Student: The target is an acetyltransferase from Staphylococcaceae: MILETNRLKLVPPAFTYVDTLFEIHHNPSNQKFNPKGPVESLEEFKASYLTEWIEHYKKYGFGYYVVILKEDYEPIGVCGLRYKDIKGETYLNIYYRIDSQKTKNGYVFEASTKVIEHVQELTNHQYKIVALTQEENIPSIKTAESLGLKRDSTFDNYQEQGNVYYFSE

The starting nanobody, numbered sequentially along its chain, is: EVQLVESGGGLVQPGGSLRLSCVGSGRDLSYFTMGWYRQAPGQEPEFLARITSIADLYYADSVKGRFTISRDLAKSTVYLQMDYLKPEDTAVYYCNAKLVLRTKGAWGQGTQVTVSS

The two are predicted to dock like this:
């Protein structure tokens, strides 16, 4: 299902977008706070990322969406929610990654807000939303706080040193 | 912590118009879903209109076509334009601000609207 905001189209993941999505995940400037670093190969991206995003979407009817700028129909990144188990509980994990040259325009907040509203309706508001990021990633933290997520320090450093977890109420 | 102050209420004749304002402070309103509600004495609060942080609009059926919500983010203000007012629109009008993933929001103190001849 295609979602829309004033400036964005949010479309299901598909291999049509593979080159743009790979470049965003391959570019070191977009991966500054990723402990694993940039994705190094197109084949890794296809197999370990895009295929899983497509499969989640097919299974549940929602997932990560390709973020397309209406102005010029340019794919600029990905934003979405996937199921994630953390300490034995199921959450909806929000993820967003856009082209570093498109940041500071409010696109992540705009896309995230639309996706959250859509997916919460589909899941009857049954699951808390979680964002996880490195503690130094101030822009990601500010986005999480602007959406209304709060840090739970009992999850600090869970599975990886420096990880912080933000939850909905 | 966002603080909200409503204004623009008053006495108006049936068929008249009023424009309510809700000025927010303490936080950038661009992150909030803003809404208008009203409550007459002895009644439950009634939802009227909502503008989401991404500018999607929602209206209650009872006011659709007569009321218009809008915002001016540069002035940190949300408006409710009320046209074709009826005696049954008499109530205290409240604005509300809520982040998308919060269950509770901030409320203003309310402004009285009275529609009578």
């Amino acid at each position: 299902m295609i979602l829309e905001t004033n400036r964005l189209k949010l479309v299901p993941p598909a291999f049509t977008y593979v080159d743009t999505l790979f470049e965003i995940h391959h570019n070191p400037s977009n991966q500054k706070f990723n402990p694993k670093g940039p994705v190094e190969s197109l084949e890794e991206f296809k197999a370990s990322y895009l295929t899983e995003w497509i499969e989640h979407y097919k299974k549940y009817g929602f997932g990560y969406y390709v973020v397309i700028l209406k102005e010029d129909y340019e794919p600029i990144g990905v934003c979405g929610l996937r199921y994630k188990d953390i300490k034995g509980e199921t959450y909806l994990n929000i993820y967003y990654r856009i082209d570093s040259q498109k940041t500071k325009n409010g696109y992540v907040f705009e896309a995230s807000t639309k996706v959250i509203e859509h997916v919460q309706e589909l899941t009857n508001h049954q699951y808390k939303i979680v964002a996880l990021t490195q503690e130094e990633n101030i822009p990601s933290i500010k986005t999480a706080e602007s959406l209304g997520l709060k840090r739970d320090s009992t999850f600090d450093n869970y599975q990886e040193q420096g990880n912080v977890y933000y939850f909905s109420e | 912590e966002v603080q909200l102050v409503e204004s623009g209420g008053g006495l108006v004749q049936p068929g008249g118009s009023l424009r309510l304002s809700c000025v927010g402070s303490g936080r950038d309103l661009s992150y909030f879903t803003m809404g208008w509600y009203r409550q007459a004495p002895g009644q439950e609060p009634e939802f009227l209109a909502r503008i989401t942080s991404i500018a999607d609009l929602y209206y209650a059926d009872s006011v659709k076509g007569r009321f218009t919500i809008s915002r001016d983010l540069a002035k940190s203000t949300v408006y409710l334009q009320m046209d074709y007012l009826k005696p049954e629109d008499t109530a205290v009008y409240y604005c509300n601000a809520k982040l998308v993933l919060r269950t509770k929001g901030a409320w203003g103190q309310g402004t009285q609207v009275t529609v009578s001849s």

Every structure and outcome here is computed, and none has been confirmed by experiment.

What is the impact of p.Asp56Asn+p.Leu101Gln on binding strength?

Tutor: Predicted binding strength falls sharply, and the mutant has no reliable pose. In the starting nanobody, CDR2's Asp56 forms a salt bridge with target Lys114, while CDR3's Leu101 nestles against target Ile116, Ile129, Leu147, Gly148, Leu149 and Ser168. Removing the charge or putting an amide in that largely hydrophobic pocket could each be costly.

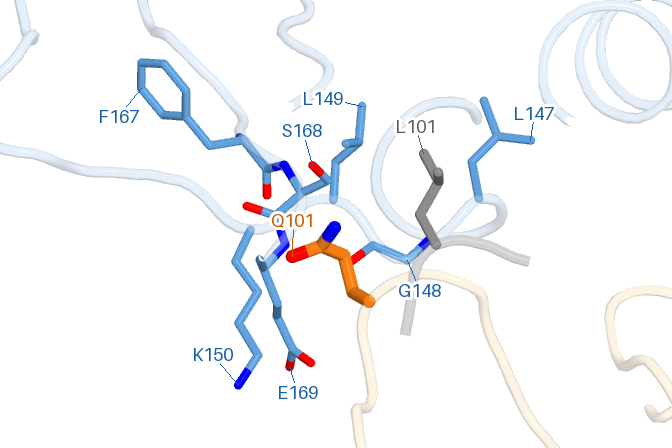
Position 101 with p.Leu101Gln laid onto the earlier pose, old side chain gray and new orange, with target residues including Leu147, Gly148 and Leu149 in blue. Here and below, any dashes link polar atoms that lie close in one sampled model; the discussion ignores those that don't recur across predictions.

Student: Should I expect p.Arg102Pro+p.Thr103Leu to leave binding intact, or change it?

Tutor: Expect a change, much for the worse, with no dependable pose. Both CDR3 residues hold target Glu169, Arg102 by a salt bridge and Thr103 by hydrogen bonds. Proline and leucine side chains can supply neither, which may explain the loss.

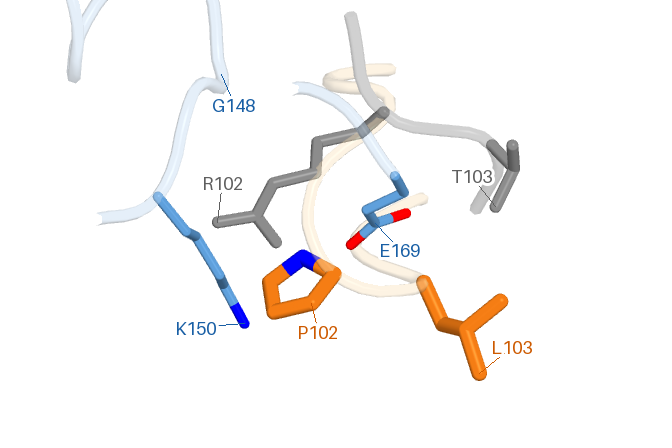
The substitutions p.Arg102Pro+p.Thr103Leu laid onto the earlier pose, beside target Gly148, Lys150 and Glu169.

Student: Is p.Tyr31Glu a good or bad idea for binding?

Tutor: A bad idea by the prediction: binding drops steeply. Tyr31 in CDR1 rests on target Phe109 and Ser146. The mutant cannot be placed with confidence, plausibly because a carboxylate is a poor partner for a phenyl ring.

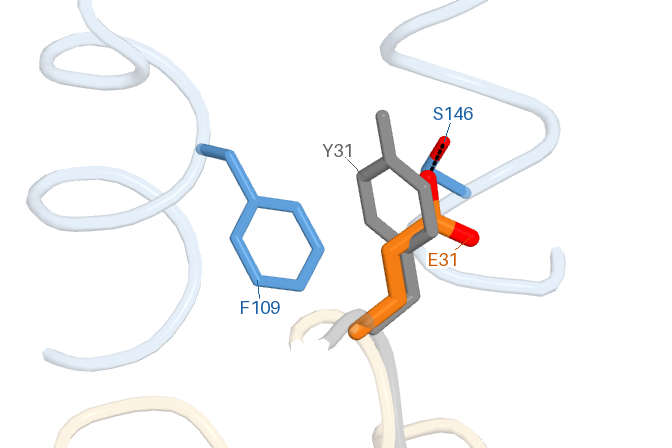
The substitution p.Tyr31Glu beside target Phe109 and Ser146.

Student: How does p.Thr52Ile affect binding strength?

Tutor: Modelled binding strength decreases greatly, and the pose becomes uncertain. Thr52 in CDR2 only grazes target Glu117, so the contacts do not explain an effect this large.

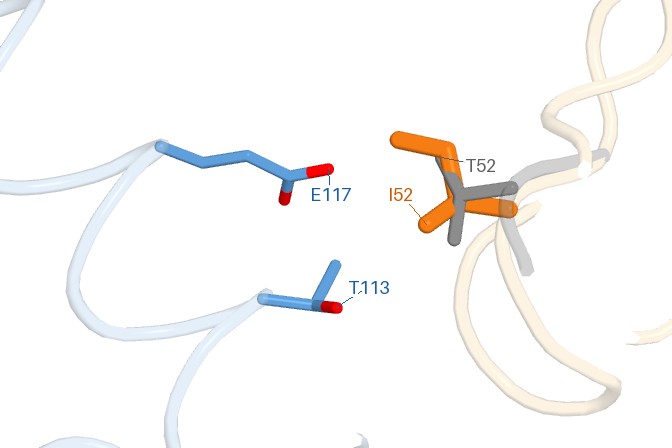
The substitution p.Thr52Ile laid onto the earlier pose, near target Thr113 and Glu117.

Student: Does p.Ser53Asn preserve binding or alter it?

Tutor: It is predicted to make binding far worse. Ser53 in CDR2 lies against target Phe109, whereas the mutant finds no convincing pose. There may be too little room for the larger amide.

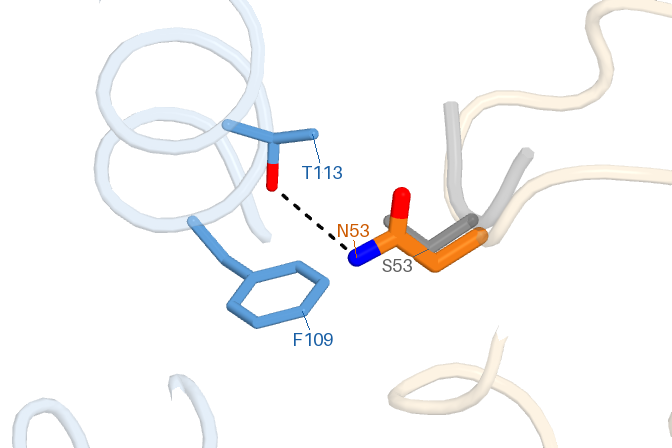
The substitution p.Ser53Asn beside target Phe109 and Thr113.

Student: And p.Leu101Lys, good idea or bad?

Tutor: Bad, with a large computed drop and no trustworthy pose. Besides filling its pocket, Leu101 makes a backbone-to-backbone hydrogen bond with target Leu147. Lysine keeps those backbone atoms, so the likelier problem is burying a charge among hydrophobic side chains. That would fit the earlier mutant containing glutamine here.

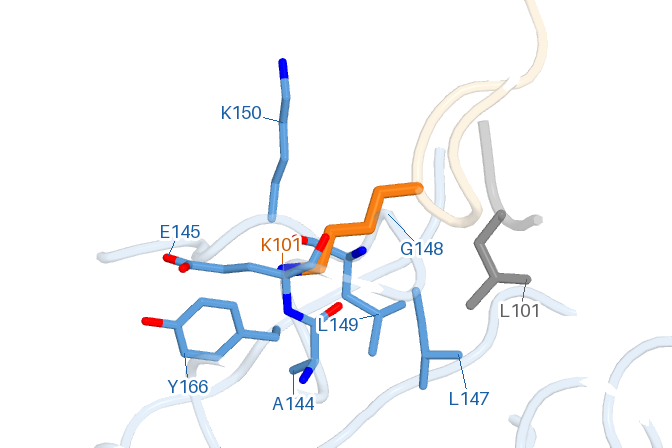
The substitution p.Leu101Lys laid onto the earlier pose, near target Glu145, Leu147, Gly148 and Leu149.

Student: What does p.Ile54Thr do to binding strength?

Tutor: Predicted strength falls a long way, leaving the pose unresolved. Ile54 in CDR2 lies across Glu110, Thr113 and Lys114 on a target helix. Even charged residues offer nonpolar stems to pack against, and the smaller, polar threonine probably covers them poorly.

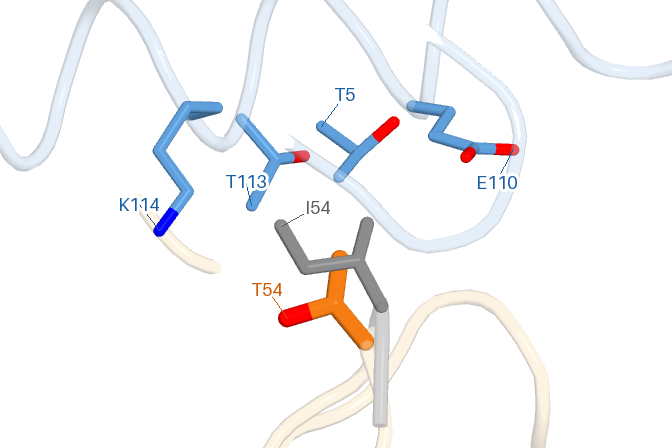
The substitution p.Ile54Thr beside target Glu110, Thr113 and Lys114.

Student: Would binding stay the same with p.Ile54Val+p.Thr103Val?

Tutor: No, it is expected to weaken, and no pose is well supported. Valine offers target Glu110, Thr113 and Lys114 less surface than Ile54 does, and it lacks the hydroxyl that Thr103 offers target Glu169. Either could contribute.

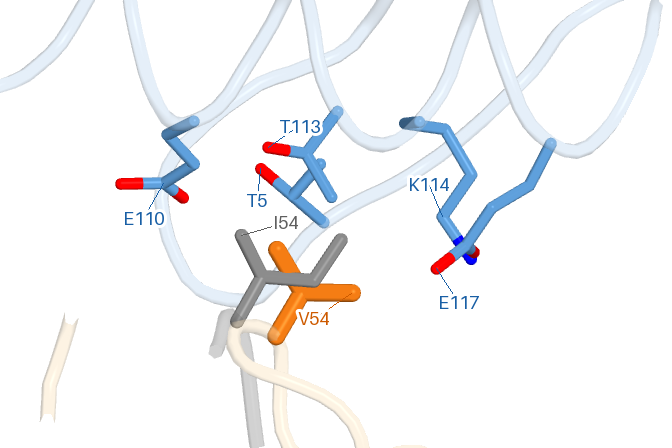
The substitution p.Ile54Val near target Glu110, Thr113, Lys114 and Glu117.

Student: Is p.Ser53Arg a good move for binding?

Tutor: No, modelled binding drops heavily. Serine's fit against target Phe109 gives way to an uncertain pose. As with asparagine, size may be the trouble.

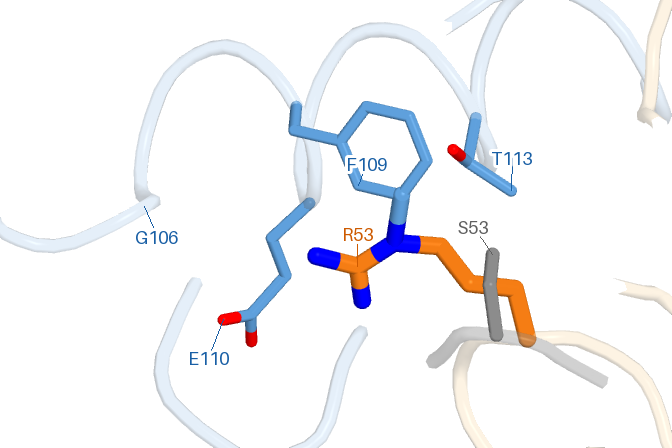
The substitution p.Ser53Arg near target Phe109, Glu110 and Thr113.

Student: What is the effect of p.Val100Leu?

Tutor: Predicted binding strength increases, and this mutant replaces the starting design as the current lead. Val100 in CDR3 touches target Ile116 and Leu147. Leucine keeps Ile116 and trades Leu147 for Thr113 and Glu117, so its longer reach seems to suit the helix that CDR2 also binds.

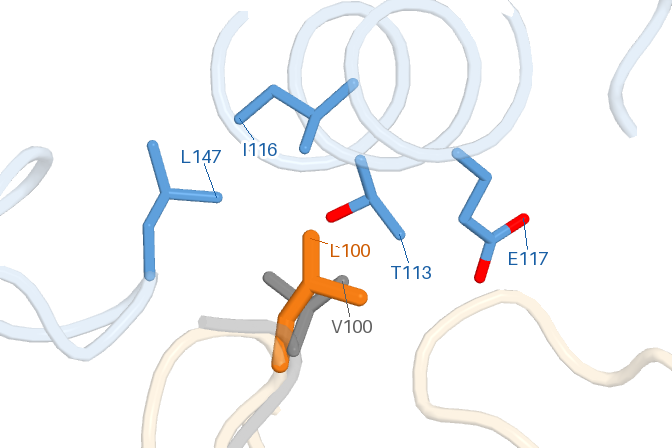
The substitution p.Val100Leu among target Thr113, Ile116, Glu117 and Leu147.

Student: On the current lead, should I expect p.Ile54Val alone to change binding?

Tutor: Yes, for the worse, according to the prediction. Valine keeps no stable contact where isoleucine meets target Glu110, Thr113 and Lys114. The nanobody's Asp56 also loses its salt bridge to Lys114, though it escapes the like charge of target Glu117. Isoleucine's extra carbon apparently helps seat this part of CDR2.

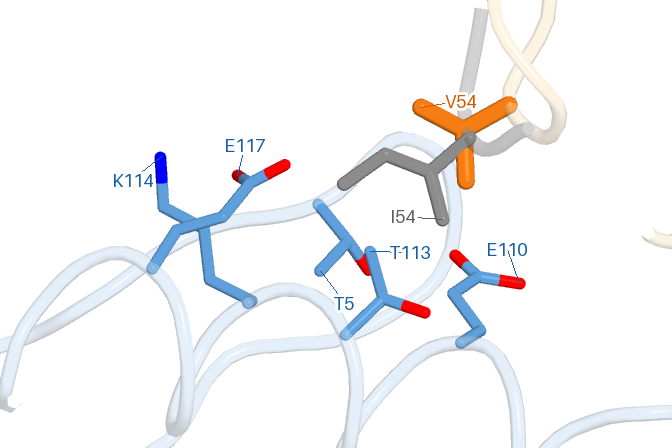
The substitution p.Ile54Val beside target Glu110, Thr113, Lys114 and Glu117.

Student: What about p.Ser53Asp+p.Ile54Pro, good idea or bad?

Tutor: Bad in the prediction, with far weaker binding than the current lead and no credible pose. Aspartate brings a charge to where serine meets target Phe109, while proline removes isoleucine's reach along the helix and constrains the loop. Their effects cannot be separated.

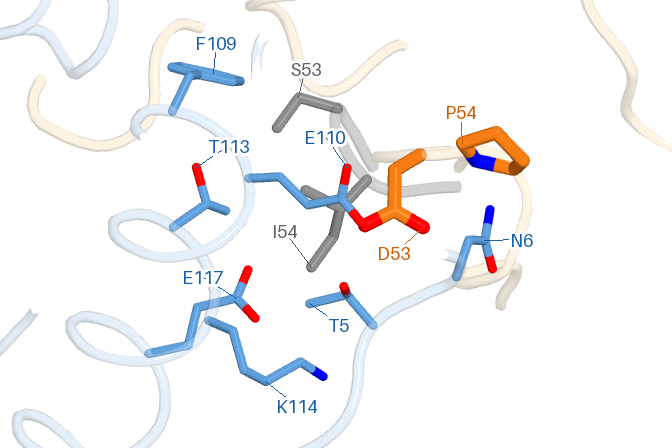
The substitutions p.Ser53Asp+p.Ile54Pro laid onto the earlier pose, near target Phe109, Glu110, Thr113 and Lys114.

Student: How does binding strength respond to p.Ser53Tyr?

Tutor: Computed strength decreases. Tyrosine keeps the contact with target Phe109, adds Thr113 and hydrogen-bonds to Glu117. However, the nanobody's Ile54 loses its hold on target Glu110, Thr113 and Lys114. The ring appears to displace its neighbor, so a residue can gain contacts while the interface suffers.

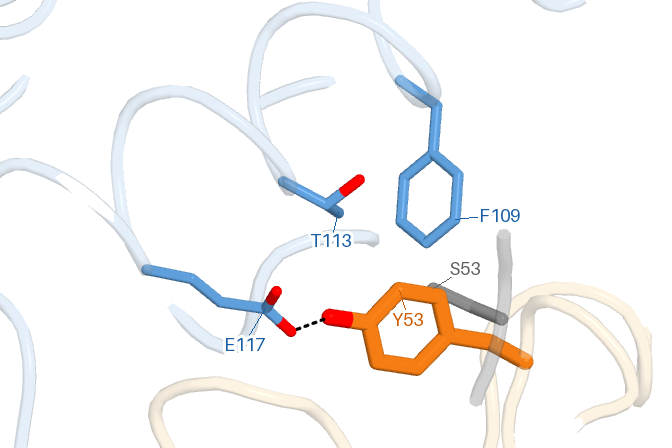
The substitution p.Ser53Tyr beside target Phe109, Thr113 and Glu117.

Student: Will p.Tyr31Ile+p.Leu99Gln leave binding intact, or change it?

Tutor: It changes predicted binding for the better, and this mutant becomes the current lead, retaining Leu100. Ile31 touches target Phe109 and Ser146 as tyrosine did, suggesting that a hydrophobic side chain need not be aromatic here. In CDR3, Gln99 keeps leucine's contact with target Gly148 and adds hydrogen bonds to the backbone of Glu145 and Ser146. An amide suits the exposed carbonyls typical of a helix end, but neither substitution can take the credit alone.

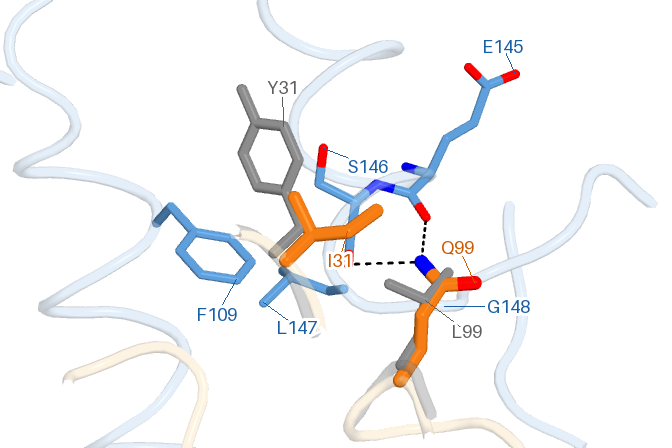
The substitutions p.Tyr31Ile+p.Leu99Gln near target Phe109, Glu145, Ser146 and Gly148.

Student: Is p.Ala55Gly good or bad for binding?

Tutor: Neither, really. Predicted binding holds about steady, and the current lead stays. Ala55 in CDR2 just brushes target Asn6 and glycine makes no lasting contact, so the methyl group seems to add little.

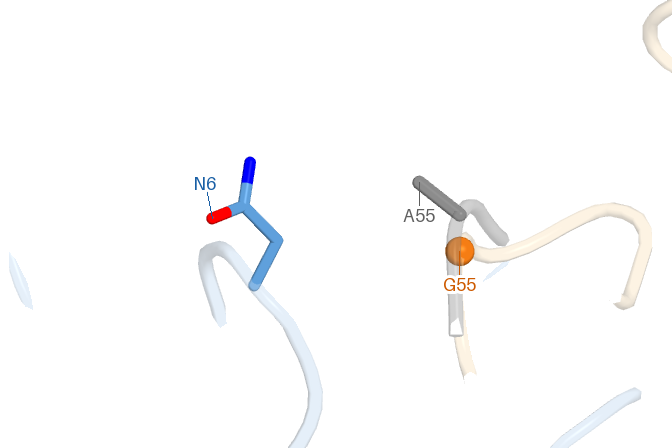
The substitution p.Ala55Gly near target Asn6.

Student: Which design comes out best overall?

Tutor: The one carrying p.Tyr31Ile+p.Leu99Gln+p.Val100Leu. It is predicted to bind far better than the starting nanobody, though confidence in its interface is only moderate.

Its sequence is: EVQLVESGGGLVQPGGSLRLSCVGSGRDLSIFTMGWYRQAPGQEPEFLARITSIADLYYADSVKGRFTISRDLAKSTVYLQMDYLKPEDTAVYYCNAKQLLRTKGAWGQGTQVTVSS

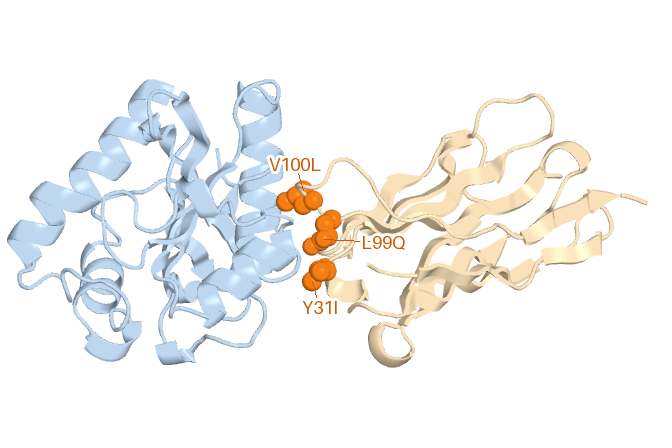
The whole final complex, with the target pale blue, the nanobody pale orange and the side chains that differ from the start as orange spheres.

Student: So what does this target want from a binder?

Tutor: The predictions favor a hydrophobic core: nanobody Leu101 in the pocket around target Ile116, Ile129, Leu147 and Leu149, with Leu100 and Ile54 along the helix bearing target Thr113. Beside target Phe109, they favor a nonpolar side chain at nanobody position 31 and a small serine at 53.

Polar contacts surround that core in the best model. Nanobody Gln99 meets the backbone of target Glu145 and Ser146, Asp56 pairs with target Lys114, and Arg102 and Thr103 hold target Glu169. Support for these is less direct, since each was changed only alongside another substitution.

The predictions disfavor charge at nanobody positions 31 and 101, larger side chains at 53, smaller ones at 54, isoleucine at 52, and giving up the side chains that bond to target Glu169.